# Shaping an antibody interface against an antirestriction protein

The target was an antirestriction protein from Asticcacaulis: MSQALVAAVSPITLIPDEERGSFIPKLLPGVPLIMAENYIFDILSNLCRDYRGGLWNYYRTHNGALYSAPTGYGQMRLMCDGNFFDDEMSEDAAGIVATLFTLSHLSFRYPSDAIATNYEKLREFSYRHPESVLISRAID

The starting binder was an antibody Fv: VH: EVQLVESGGGLIQPGGSLRLSCAASGLTFRSYFMSWVRQAPGKGLEWVSVLNFDDDTSYAGSVKGRFTISRDNSKNTLYLQMNSLRAEDTAVYYCARESHFHHLRVWGQGTTVTVSS VL: DIQMTQSPSSLSASVGDRVTITCRASQSIYKGLNWYQQKPGKAPKLLIYAASRLESGVPSRFSGSGSGTDFTLTISSLQPEDFATYYCQQDLNIRSLTFGPGTKVDIK

The site was mostly helical. Target F108 sat among residues from both antibody chains, while heavy CDR-H3 reached target S104, Y119, R123, Y127, I139 and D140. The light chain lay along the target stretch from T117 to Y127, and heavy CDR-H1 met a loop around target D81. Residues are numbered sequentially along each chain, not by an antibody scheme.

All structures and binding effects here were computed from modelled interfaces, not measured. Each candidate made a change to the reference, meaning the best design so far, and was compared with it.

## Light CDR-L1 and CDR-L2, and the base of heavy CDR-H3

Light R53F, in CDR-L2, was predicted to weaken binding. The arginine had rested against target Y127, close to the like charge of target R128. Phenylalanine kept the Y127 contact and removed that repulsion, but light D91 now sat near another like charge, target E120. Arginine may have been the better partner for Y127, since a positive group can interact favorably with an aromatic ring.

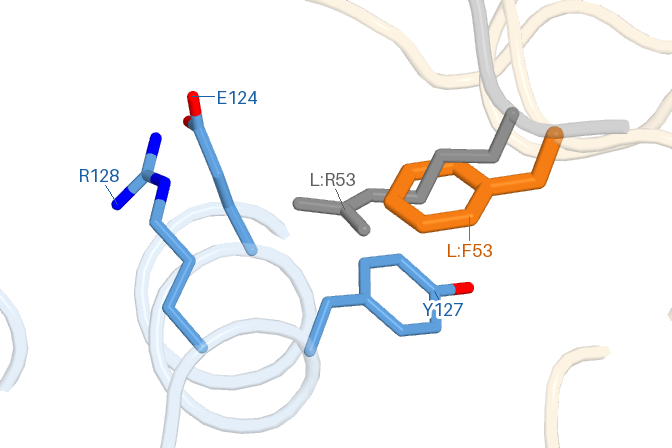
Light R53F is shown with the old side chain in gray, the new one in orange, and target E124, Y127 and R128 in blue. In every panel, a dashed line is a polar contact in that particular model; some don't hold up in repeat predictions, and the text doesn't count them.

Heavy R105Y, at the base of CDR-H3, scored below the reference. Arginine had formed a salt bridge with target D140, whereas tyrosine hardly reached that residue. Losing the charge pair was the likely cost.

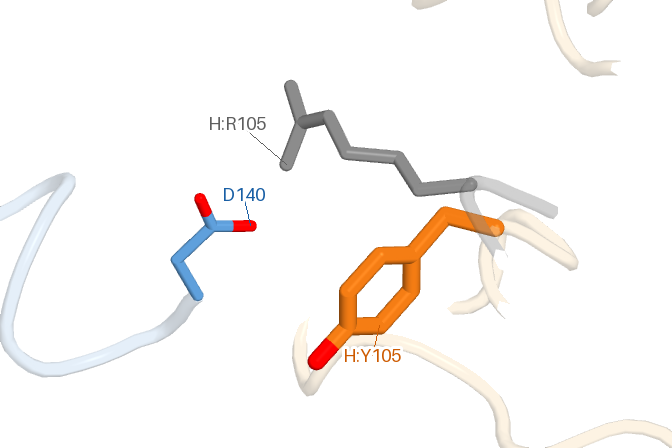
Heavy R105Y is shown beside target D140.

Light R53V was predicted to be strongly deleterious. Valine still touched target Y127, and heavy H103 gained a hydrogen bond to target R123, but light Y30, K31 and L92 all lost contact with target E120. Together with the phenylalanine result, this suggested that a long side chain with a flat end helped seat the light chain, and that a short, branched one was a particularly poor substitute.

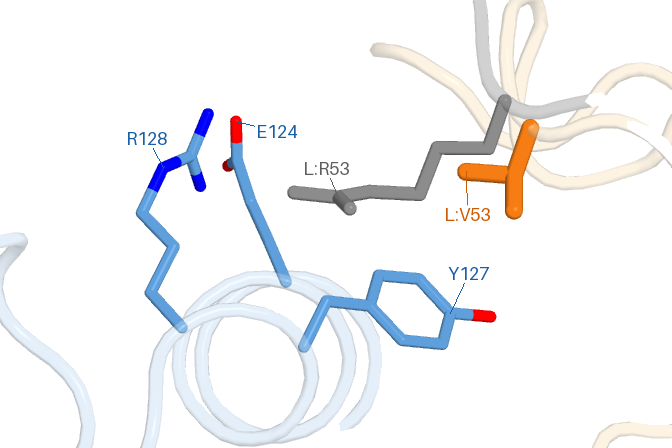
Light R53V appears with target E124, Y127 and R128.

The candidate carrying light Y30N, in CDR-L1, was predicted to bind more weakly. The tyrosine had lain across target T117 and E120, about a helical turn apart. Asparagine reached only E120, probably because it was too small to span the turn.

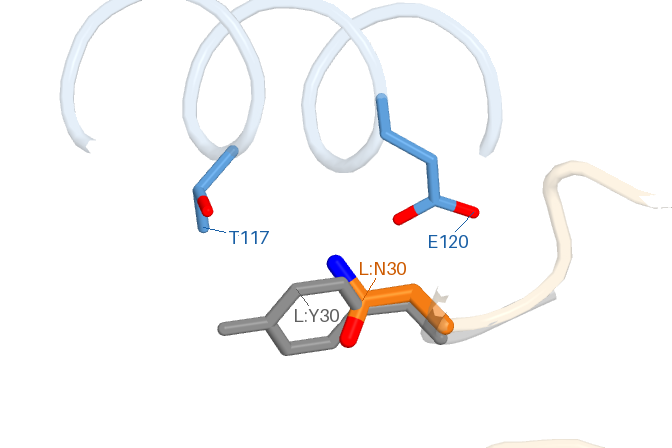
Light Y30N is drawn against target T117 and E120.

## Heavy CDR-H3 and CDR-H2 against the helices

Heavy H102S, in CDR-H3, scored far below the reference. Histidine had hydrogen-bonded to target S104 while leaning on target Y119. With serine, the complex could not be modelled reliably, so there were no new contacts to interpret. Serine may simply have been too short to do both jobs.

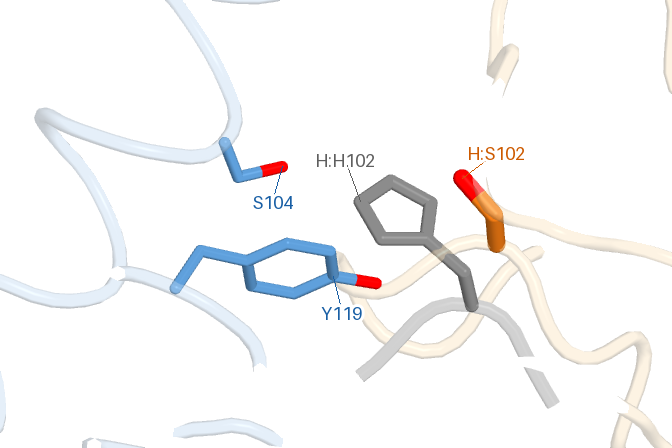
Heavy H102S is shown with target S104 and Y119.

In CDR-H2, heavy N52V was predicted to be harmful. Both side chains touched target F108, and heavy Y32 even gained a hydrogen bond to target N83, so the contacts did not explain the result. One possibility was that a branched, nonpolar residue fitted this loop position poorly.

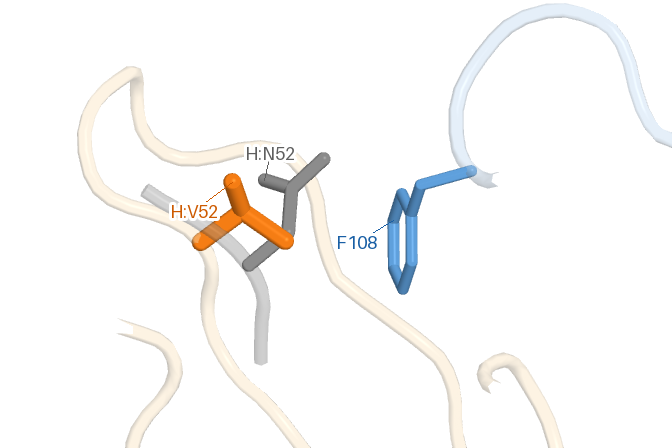
Heavy N52V appears next to target F108.

Heavy H102W was predicted to weaken binding greatly. Tryptophan kept the contact with target Y119 but gave up the hydrogen bond to target S104. Farther away, light Y30 lost target T117, and light K31 lost its backbone hydrogen bond to target E120. With both a smaller and a larger residue faring badly, histidine seemed to offer a suitable mix of size and polarity. The starting design remained the reference.

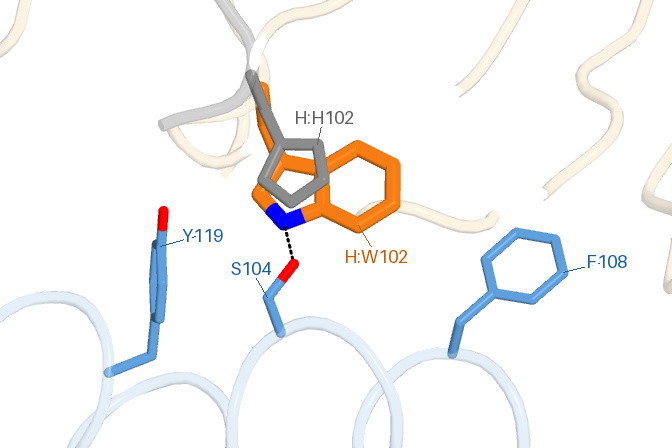
Heavy H102W is drawn among target S104, F108 and Y119.

Heavy F101Q, next door in CDR-H3, was predicted to strengthen binding. Phenylalanine had nestled among target L100, R123, Y127 and I139. Glutamine retained the I139 contact and the backbone hydrogen bond to R123, and added hydrogen bonds to target Y127 and the backbone of target S136. The pocket apparently held polar groups that a plain aromatic ring could not satisfy. This candidate became the reference.

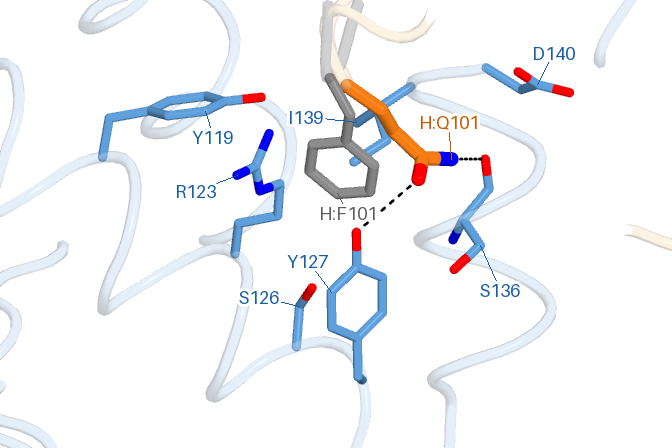
Heavy F101Q is shown with nearby target residues, including R123, Y127, S136 and I139.

Heavy N52S scored above that new reference and was also carried forward. Serine touched target F108, as asparagine had, and the differences lay elsewhere. Heavy S58 gained contact with F108, heavy Q101 settled against target R123, and heavy Y32 hydrogen-bonded to the backbone of target D140. Other contacts disappeared, including a hydrogen bond from heavy H100 to target H105. Given the valine result, a small polar residue may have best allowed the loop to settle around F108.

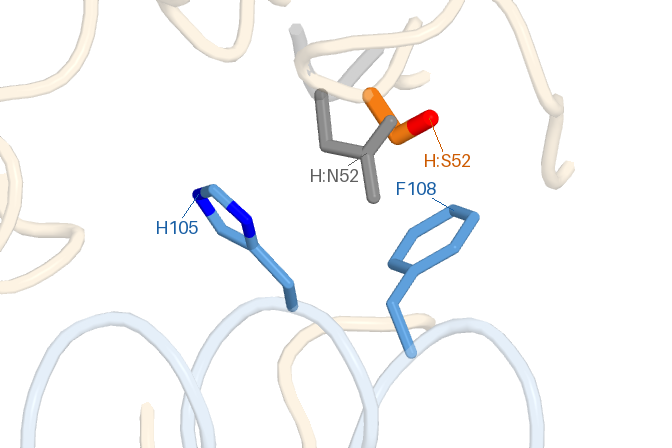
Heavy N52S appears with target H105 and F108.

## The light chain along target D113 to Y127

Light A50Y, in CDR-L2, was predicted to be neutral and was not kept. Alanine had touched only target Y127. Tyrosine also reached target R123 and E124, hydrogen-bonding to both the side chain and backbone of E124. Meanwhile, packing was lost between heavy H102 and target S104, and between light L92 and target A116, which may have cancelled the local gain.

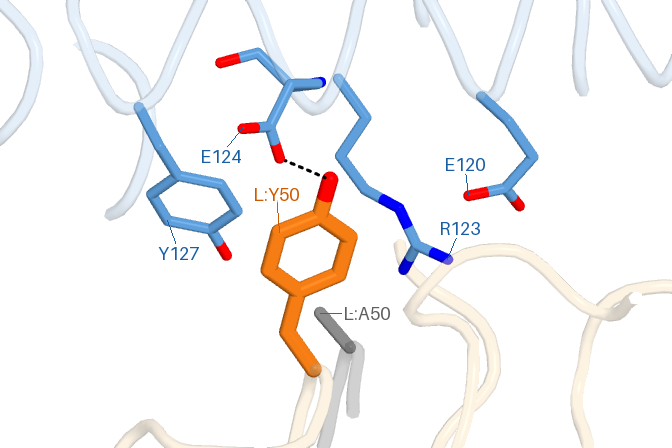
Light A50Y is drawn with target E120, R123, E124 and Y127.

With light L92F, in CDR-L3, the antibody was predicted to bind more tightly. Leucine had covered target A116 and E120, and phenylalanine extended that footprint to target D113 and T117. CDR-L1 also gained hydrogen bonds, from light Q27 to target D113 and from the backbones of light K31 and G32 to target R123 and E120, respectively. Heavy H100 lost its backbone hydrogen bond to target Y119, but the broader ring probably seated the light chain better on the helix. The change joined heavy F101Q/N52S in the reference.

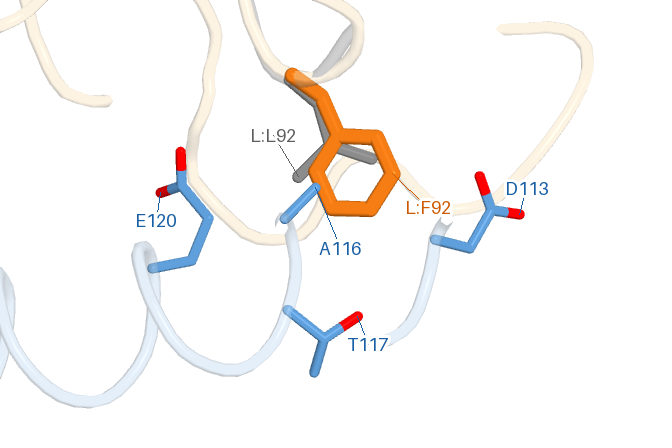
Light L92F is shown against target D113, A116, T117 and E120.

## Heavy CDR-H1 and CDR-H2

Heavy R30Y, in CDR-H1, scored about level with the reference, so arginine stayed. Its salt bridge to target D81 vanished, and tyrosine found no consistent partner. Unlike the bridge to target D140, this one appeared to contribute little, perhaps because water competed well for the charges.

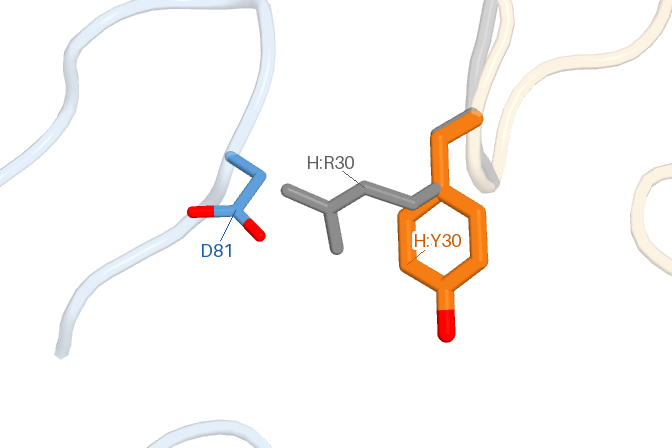
Heavy R30Y appears with target D81.

Heavy F53P, in CDR-H2, was predicted to be harmless but no improvement, and it was not adopted. Proline took over the ring's contact with target H105. Heavy D54 gained a hydrogen bond to target Y39, and heavy D56 a salt bridge to target R109. In exchange, light Q27 lost target D113 and light I94 lost target S107, so gains on one chain may have been offset on the other.

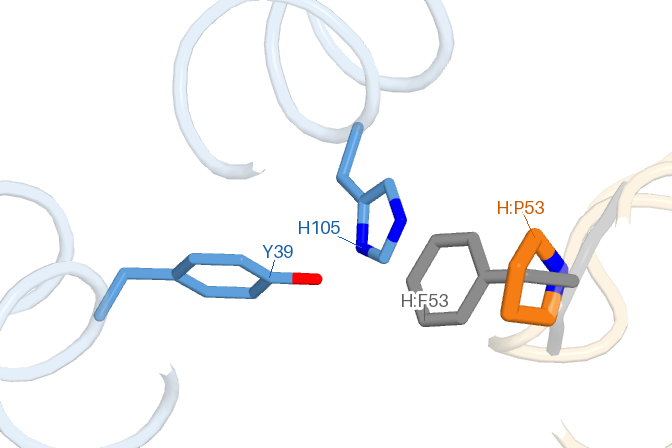
Heavy F53P is drawn with target Y39 and H105.

Heavy G26W, in CDR-H1, left predicted binding about the same, and the reference kept glycine. Tryptophan lay against target F84, which glycine had only grazed. The added aromatic contact brought no clear benefit, and the contacts did not show why.

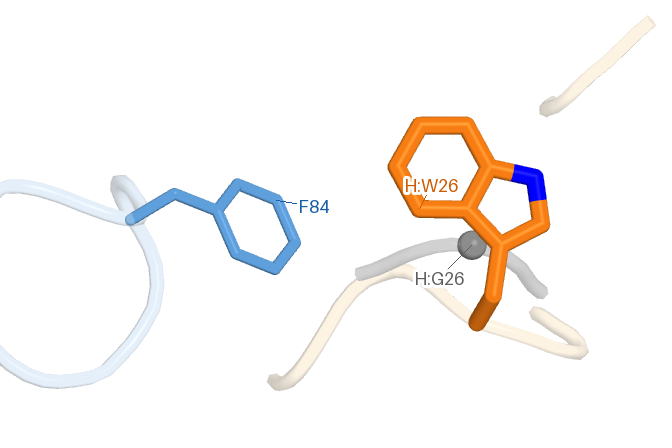
Heavy G26W is shown beside target F84.

## The CDR3 loops of both chains

Heavy Q101E was predicted to be neutral, leaving glutamine in place. Glutamate preserved the hydrogen bond to target Y127 and the packing against target R123 and I139, and it formed a salt bridge with R123. The cost of taking a charge out of water may have balanced that attraction. Either polar side chain seemed to suit the pocket.

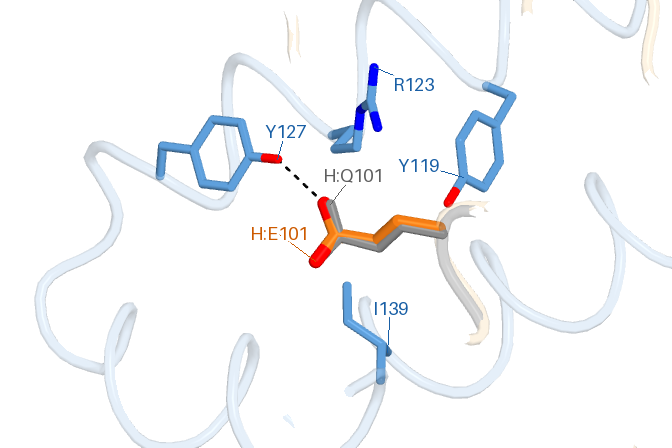
Heavy Q101E appears among target Y119, R123, Y127 and I139.

Light F92Y scored on a par with the reference and was not carried forward. Tyrosine still covered target A116 and E120, but traded packing for hydrogen bonds at target T117 and the backbone of target D113. Light Q27 lost its own hydrogen bond to D113. The aromatic ring looked like the useful feature, with or without a hydroxyl.

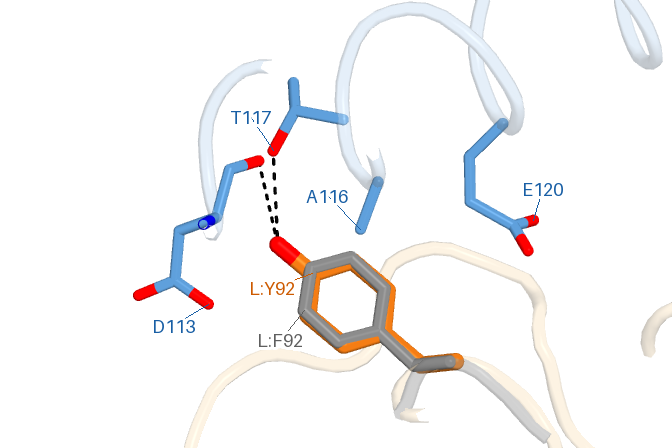
Light F92Y is drawn against target D113, A116, T117 and E120.

## The whole interface

The best design combined heavy N52S/F101Q with light L92F. It scored far above the starting antibody, and its interface was modelled with confidence.

Its sequence was: VH: EVQLVESGGGLIQPGGSLRLSCAASGLTFRSYFMSWVRQAPGKGLEWVSVLSFDDDTSYAGSVKGRFTISRDNSKNTLYLQMNSLRAEDTAVYYCARESHQHHLRVWGQGTTVTVSS VL: DIQMTQSPSSLSASVGDRVTITCRASQSIYKGLNWYQQKPGKAPKLLIYAASRLESGVPSRFSGSGSGTDFTLTISSLQPEDFATYYCQQDFNIRSLTFGPGTKVDIK

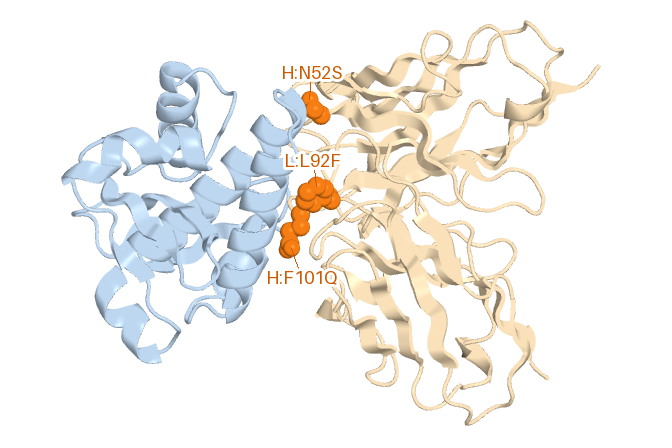
The whole final complex is shown with the target in pale blue, the binder in pale orange and the side chains that differ from the start as orange spheres.

Against this target, the predictions favored a polar heavy CDR-H3. That meant glutamine or glutamate at heavy 101 to engage target R123 and Y127, histidine at heavy 102 to hydrogen-bond with target S104, and arginine at heavy 105 to pair with target D140. Beside target F108, they preferred a small polar serine at heavy 52. On the light chain, they favored aromatic rings at 30 and 92 to cover the helix around target T117 and E120, and arginine at 53 against target Y127.

They argued against much smaller or larger residues at heavy 102, valine at heavy 52 or light 53, and giving up the charge at heavy 105 or light 53. Heavy 26, 30 and 53 and light 50 tolerated the changes tried without gaining from them, so extra contacts alone were no guarantee of tighter predicted binding.